A binder for this site on a Vibrio signal transduction histidine kinase faces mixed chemistry: a largely helical surface with aspartates in one stretch, arginines in another, and nonpolar side chains between them. Covering nonpolar surface is generally favorable, but a polar group stripped of water needs a new partner. Every structure and outcome here is computed, and none is measured.

The target sequence is: MHDPIHDLDAAEWIDETIIQQVIHDTDISIMPMLLTSYIEESQIRLQHIEKAIQLTDHAALEFELHTLGSASLALGNRHLSRCAREMERHCQKQQWNEATALYPKLVRIAHWSLIASQERLELGFEV

The starting minibinder, of 75 residues, is: MTYREFRREFRRLYRRASPEVRRILVEAYLDARAEFRDYADYGDEDYEDADSSGGELGIALLEAIMERDRAERAA

Here is the predicted structure of the unmutated complex.
């Protein structure tokens, strides 16, 4: 089945302008390690989010969503950040059912975001 | 501190850091930068002062990391 969420703005799965800002502030040689770490940590964080939902651990859920939203934006995954922040805003208002209802969407967005990030890593970096 | 000023200060510190310290600085930079950009990406101009506070705290953290490294190398 076609996943309509994959049709979202392609430039925002991984925003190259944000990637170039990071390169400018650091250097190109650190970027493979940075993206590799981000991808690995995000996969683990999604597992922590699922566990927090299962355990009804509201504090952990809010913490993990905040961290995911910040980390994904820092490396240009705008769609993922936007979804995580929407969920986090519900948590801040103690709207736990509303936050949890978005989890299936978060998983779908994360799937495509991390694929885009992996593809960017495999493409490599040039000045 | 504005977002632009934060990035300028980070680049100043990063250029002076050893390669070993640069890896540590980047992790702290991403944490500080992401917090700053969360408010900016919301498009809420009312966060201008919060941006200044977060940026200064981020730079202070990076300077502390560099100071610790200098102290460790001197020992």
């Amino acid at each position: 089945m076609h996943d309509p969420i994959h049709d979202l703005d392609a430039a925002e799965w991984i925003d190259e302008t944000i990637i170039q800002q990071v390169i400018h502030d650091t250097d190109i040689s650190i970027m493979p390690m940075l993206l590799t770490s981000y991808i690995e940590e995000s996969q683990i964080r999604l597992q922590h989010i699922e566990k927090a939902i299962q355990l009804t651990d509201h504090a952990a859920l809010e913490f993990e969503l905040h961290t995911l939203g910040s980390a994904s934006l820092a490396l240009g995954n705008r769609h993922l950040s936007r979804c995580a922040r929407e969920m986090e805003r519900h948590c801040q208002k103690q709207q736990w059912n509303e936050a949890t209802a978005l989890y299936p969407k978060l998983v779908r967005i994360a799937h495509w975001s991390l694929i885009a990030s992996q593809e960017r890593l495999e493409l490599g970096f040039e000045v | 501190m504005t977002y632009r000023e934060f990035r300028r200060e980070f680049r100043r510190l990063y250029r002076r850091a050893s390669p070993e310290v640069r890896r540590i600085l980047v992790e702290a930079y991403l944490d500080a930068r992401a917090e700053f950009r969360d408010y900016a990406d919301y498009g809420d101009e009312d966060y201008e002062d919060a941006d200044s506070s977060g940026g200064e705290l981020g730079i202070a953290l990076l300077e502390a990391i560099m100071e610790r490294d200098r102290a460790e190398r001197a020992a």

The binder's first helix lies against target residues Q21 and H24 through D27, while its second also reaches target L34, L73 and R78. Each design is made from, and compared with, the best so far, called the incumbent.

Design 1 is V26L/Y29F, in the second helix. V26 rests against target T26, I30 and L34, while Y29 touches target D25 and T26 and hydrogen bonds to the aspartate. Checked in silico, the pair looks like a large downgrade. No reliable pose emerges. Losing the tyrosine hydroxyl or crowding the valine's site could be responsible.

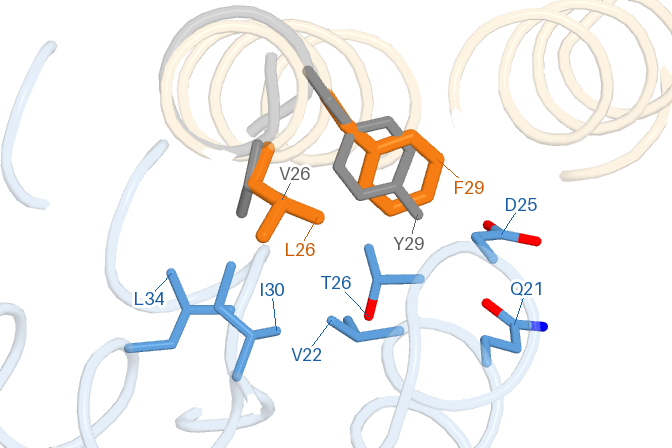
V26L/Y29F is overlaid on the earlier pose near target Q21, V22, D25, T26, I30 and L34, with old side chains gray, new ones orange and target residues blue. In every panel, a dashed line is a polar contact in that particular model; some don't hold up in repeat predictions, and the text doesn't count them.

Design 2 is Y29H/R37N/Y42R, in the same helix. Y29 hydrogen bonds to target D25, R37 lies against target I18 and L73 near the like charge of R78, and Y42 hydrogen bonds to target R89. The variant shows a loss in predicted affinity. H29 touches target D25 without the hydrogen bond, N37 keeps only target L73, and R42 finds no lasting partner. Binder Y3 and R33 also lose hydrogen bonds, so the cost may be shared.

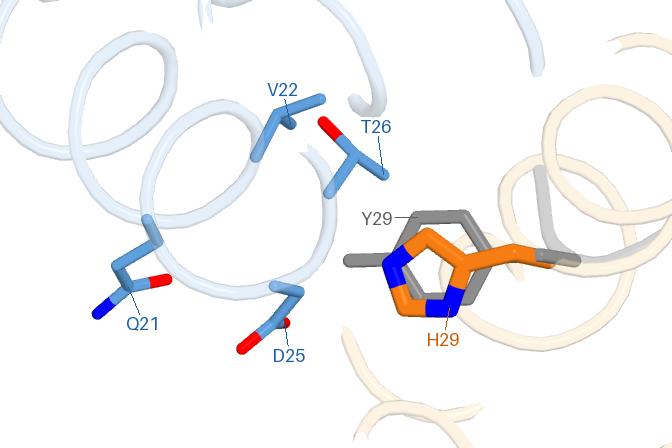
Y29H is shown with target Q21, V22, D25 and T26.

Design 3, R33N, replaces a second-helix arginine that hydrogen bonds to target Q21 and the backbone of target A74. Following this edit, the binder is expected to bind more tightly, and it becomes the incumbent. N33 only grazes target Q21, V22 and A74. Perhaps accommodating a long, charged side chain costs more than its hydrogen bonds repay.

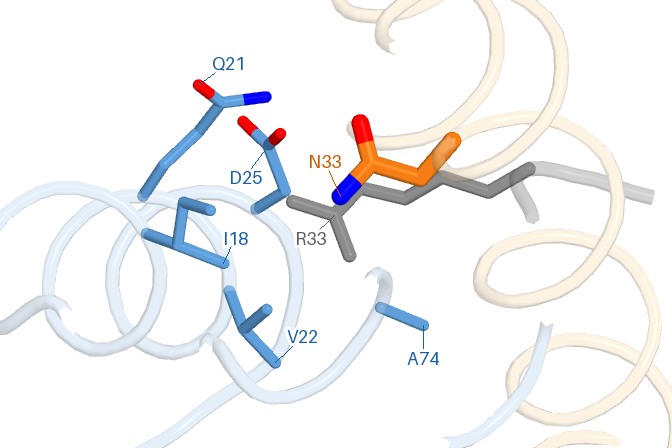
R33N is shown with target I18, Q21, V22, D25 and A74.

Design 4, G58A, changes a third-helix glycine with no persistent target contact. The modelled complex forms about as readily, so the incumbent stays. Alanine generally suits helices better, but it too leaves the target untouched.

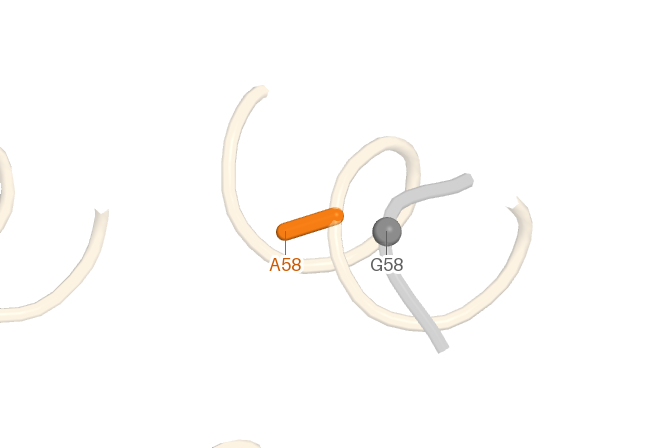
G58A is shown with no target residue near enough to draw.

Design 5, D38E, lengthens a second-helix aspartate that, in the incumbent, forms a salt bridge with target R85. The variant is predicted to be about as able to bind and is not kept. E38 makes the same bridge, suggesting that either length serves.

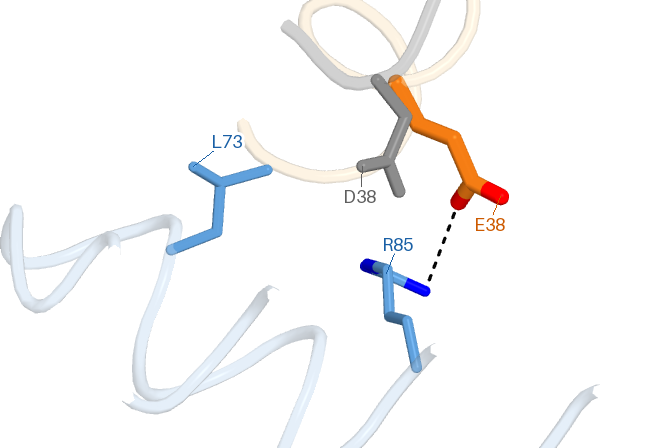
D38E is shown with target L73 and R85.

Design 6 is Y3N/A28V/Y47E. Y3, in the first helix, touches and hydrogen bonds to target Q21, which the loop residue Y47 just brushes; A28, in the second helix, has no lasting contact. In silico this looks like an upgrade, and all three edits join the incumbent. E47 forms a salt bridge with target R78, N3 scarcely reaches target Q21, and V28 remains unengaged, while binder Y14 stops packing against target D27. The new charge pair is a plausible cause, though no edit is tested alone.

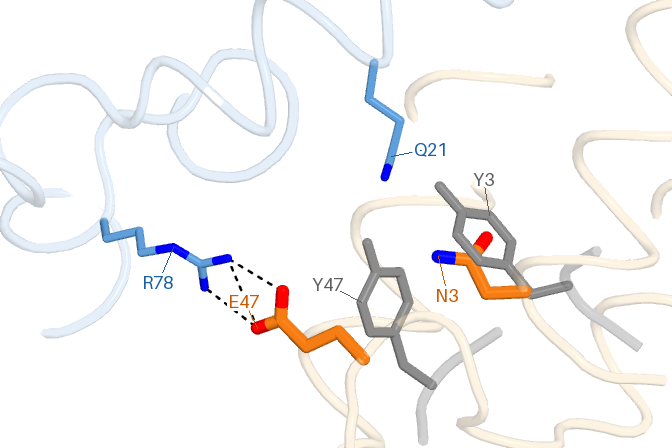
Y3N and Y47E are shown with target Q21 and R78.

Design 7 is R11L/R37F. R11, in the first helix, lies along target H24 and D25 and forms a salt bridge with the latter. R37 touches target I18 and L73 and now hydrogen bonds to target Q21. Assessed against the target, the variant suffers a large loss in computed affinity. The binder adopts a different pose, with L11 against target T26 and D27 and F37 out of steady contact. Nonpolar side chains probably cannot replace the arginines' polar interactions.

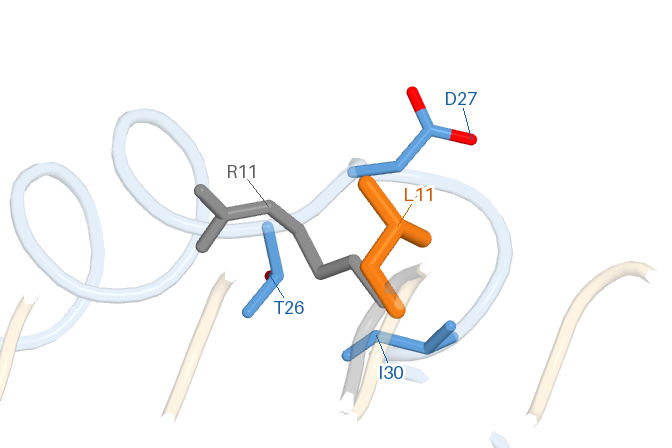
R11L is shown with target T26, D27 and I30, the old binder overlaid on the new pose.

Design 8, E48D, shortens a loop glutamate that grazes target Q21. The binder is expected to bind about as tightly, and the incumbent stands. D48 makes the same marginal contact, apparently too slight for length to matter.

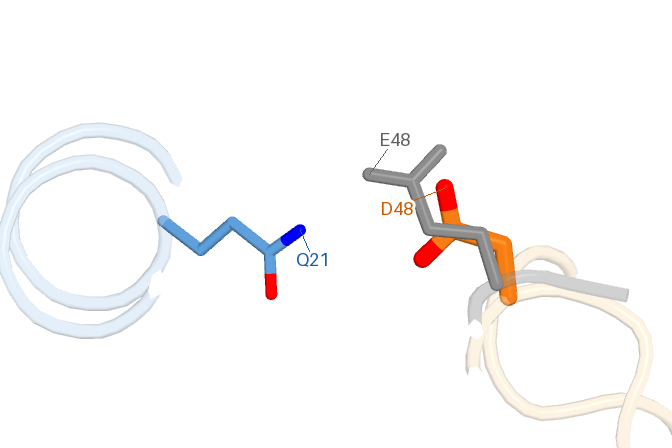
E48D is shown with target Q21.

Design 9, R7Y, replaces a first-helix arginine that lies against target Q21 and D25 and pairs with the aspartate's charge. The modelled complex forms far less readily. Y7 hardly reaches either residue, and the missing salt bridge is the likely cause. Elsewhere, binder D41 replaces E47 as the partner of target R78, and binder Y14 regains its packing against target D27.

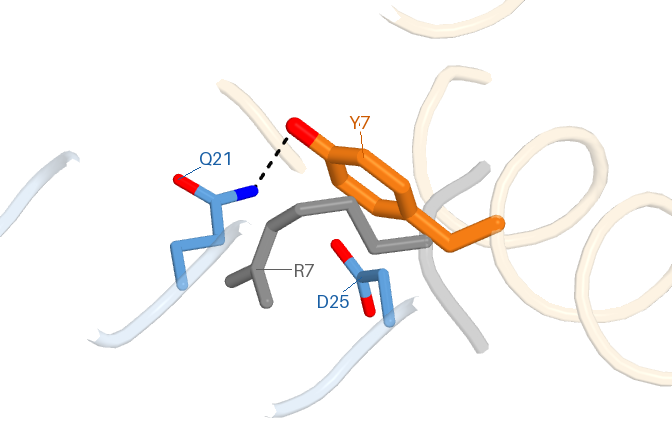
R7Y is shown with target Q21 and D25.

Design 10, A34R, changes a second-helix alanine seated against target S70 and L73. The variant is predicted to be much less able to bind. R34 touches target S70, A71 and A74, while binder L30 loses target A74. Although binder Y14, V26 and D41 gain contacts, the long side chain probably disturbs a close fit between helices.

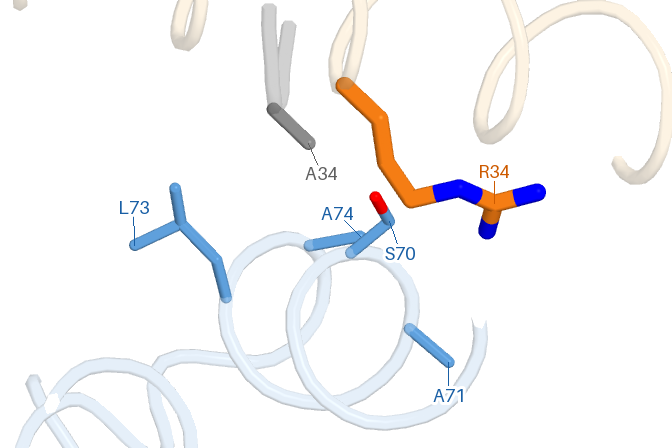
A34R is shown with target S70, A71, L73 and A74.

Design 11 is D41E/G43L, near the end of the second helix, where neither residue steadily contacts the target in the incumbent. Checked computationally, the pair looks like an upgrade and is carried forward. Neither new residue engages the target, so the contacts do not explain the gain. Both favor helices more than their predecessors do, which may steady the binder.

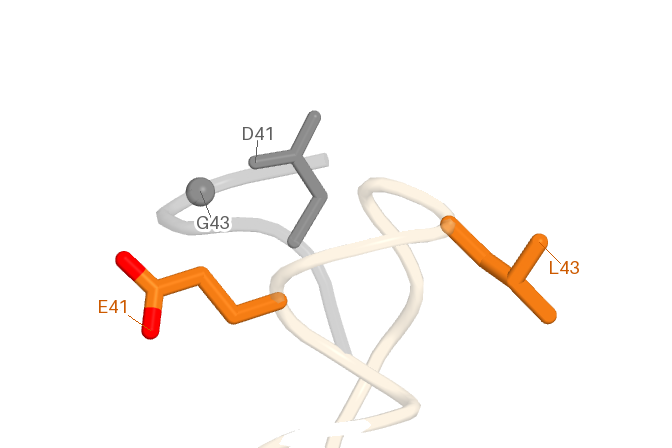
D41E/G43L is shown with no target residue near enough to draw.

Design 12 is F10L/Y14S/E48R. In the first helix, F10 covers target D25 and T26, while Y14 touches target T26 and hydrogen bonds to target D27. The loop's E48 now hydrogen bonds to target Q21. The variant shows a large loss in predicted affinity. It cannot be placed with confidence; removing the aromatic rings may undo the packing, but the charge reversal could also contribute.

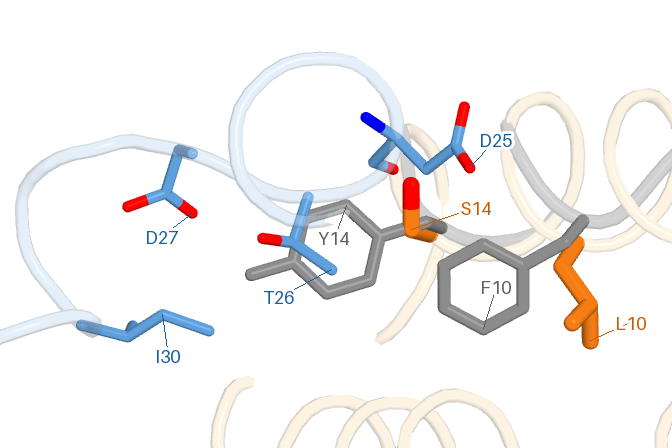
F10L and Y14S are overlaid on the earlier pose near target D25, T26, D27 and I30.

Design 13, A50V, enlarges a loop residue with no persistent target contact. Following this edit, the binder is expected to bind more tightly, and it becomes the incumbent. V50 has no steady partner either, leaving the gain unexplained by contacts, although a branched side chain might restrain the loop.

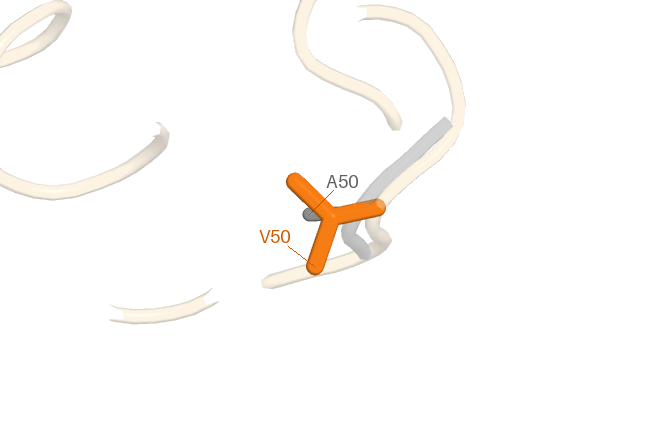
A50V is shown with no target residue near enough to draw.

Design 14, R37Y, changes only the arginine that touches target I18 and L73 and hydrogen bonds to target Q21. The modelled complex forms far less readily. The pose shifts, with Y37 against target L73 and A74 and making a backbone hydrogen bond to target R85, while binder F10 leaves target D25 and T26. Arginine's reach and polar tip seem to help position the binder, despite the nearby charge of target R78.

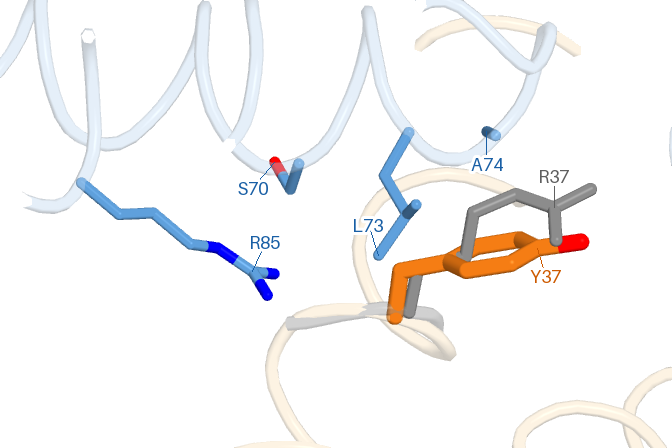
R37Y is shown with target S70, L73, A74 and R85, the old binder overlaid on the new pose.

Design 15, R11K, exchanges the arginine that lies along target H24 and bridges to target D25. The variant is predicted to be less able to bind. K11 still touches both residues but loses the salt bridge, suggesting that arginine's length and broad guanidinium group matter in addition to its charge.

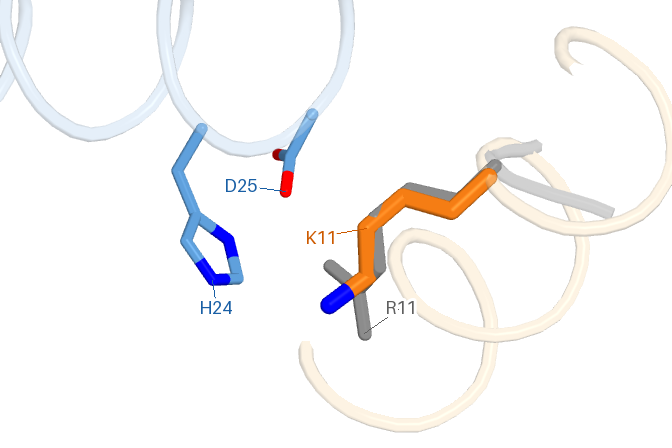
R11K is shown with target H24 and D25.

Design 16 is R7Q/R11Y/A34M. Both arginines form salt bridges with target D25, and A34 sits against target S70 and L73. In silico the combination looks like a large downgrade. No dependable pose results. Lost charge pairing and added bulk at position 34 are both plausible causes, consistent with the earlier single edits.

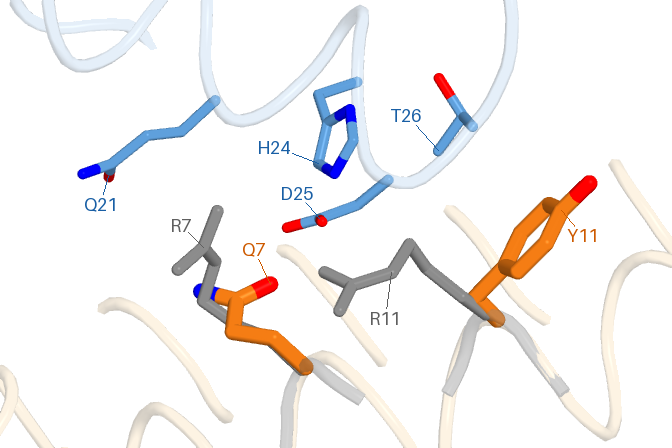
R7Q and R11Y are overlaid on the earlier pose near target Q21, H24, D25 and T26.

The overall best is design 13, which carries Y3N/A28V/R33N/D41E/G43L/Y47E/A50V. Its interface is confidently modelled, and it is predicted to bind far better than the start.

Its sequence is: MTNREFRREFRRLYRRASPEVRRILVEVYLDANAEFRDYAEYLDEDEEDVDSSGGELGIALLEAIMERDRAERAA

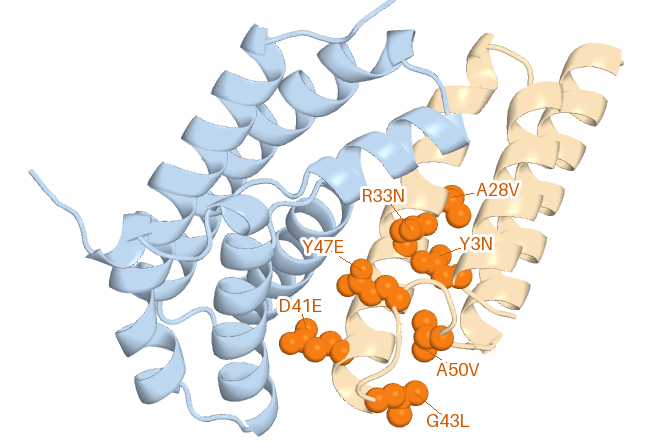
The final complex shows the target in pale blue and the binder in pale orange, with side chains that differ from the start as orange spheres.

The predictions favor a binder that surrounds target D25, with arginines at positions 7 and 11 for salt bridges and tyrosine at 29 for a hydrogen bond. Binder F10 and Y14 cover target T26, with Y14 also bonding to target D27, although the aromatic positions are tested only in combination. Binder V26 and L30 supply aliphatic packing around target L34. Position 34 is best kept small, and 37 is best as arginine. On the basic side, either acidic residue at 38 pairs with target R85, and glutamate at 47 pairs with target R78.

The predictions also favor asparagine over arginine at 33, and they reward some edits outside the contact surface, namely D41E/G43L and A50V. They disfavor replacing the arginines at 7, 11 or 37, even with lysine at 11, adding bulk at 34, and combinations that strip rings or hydroxyl groups from the aromatic residues facing the acidic patch.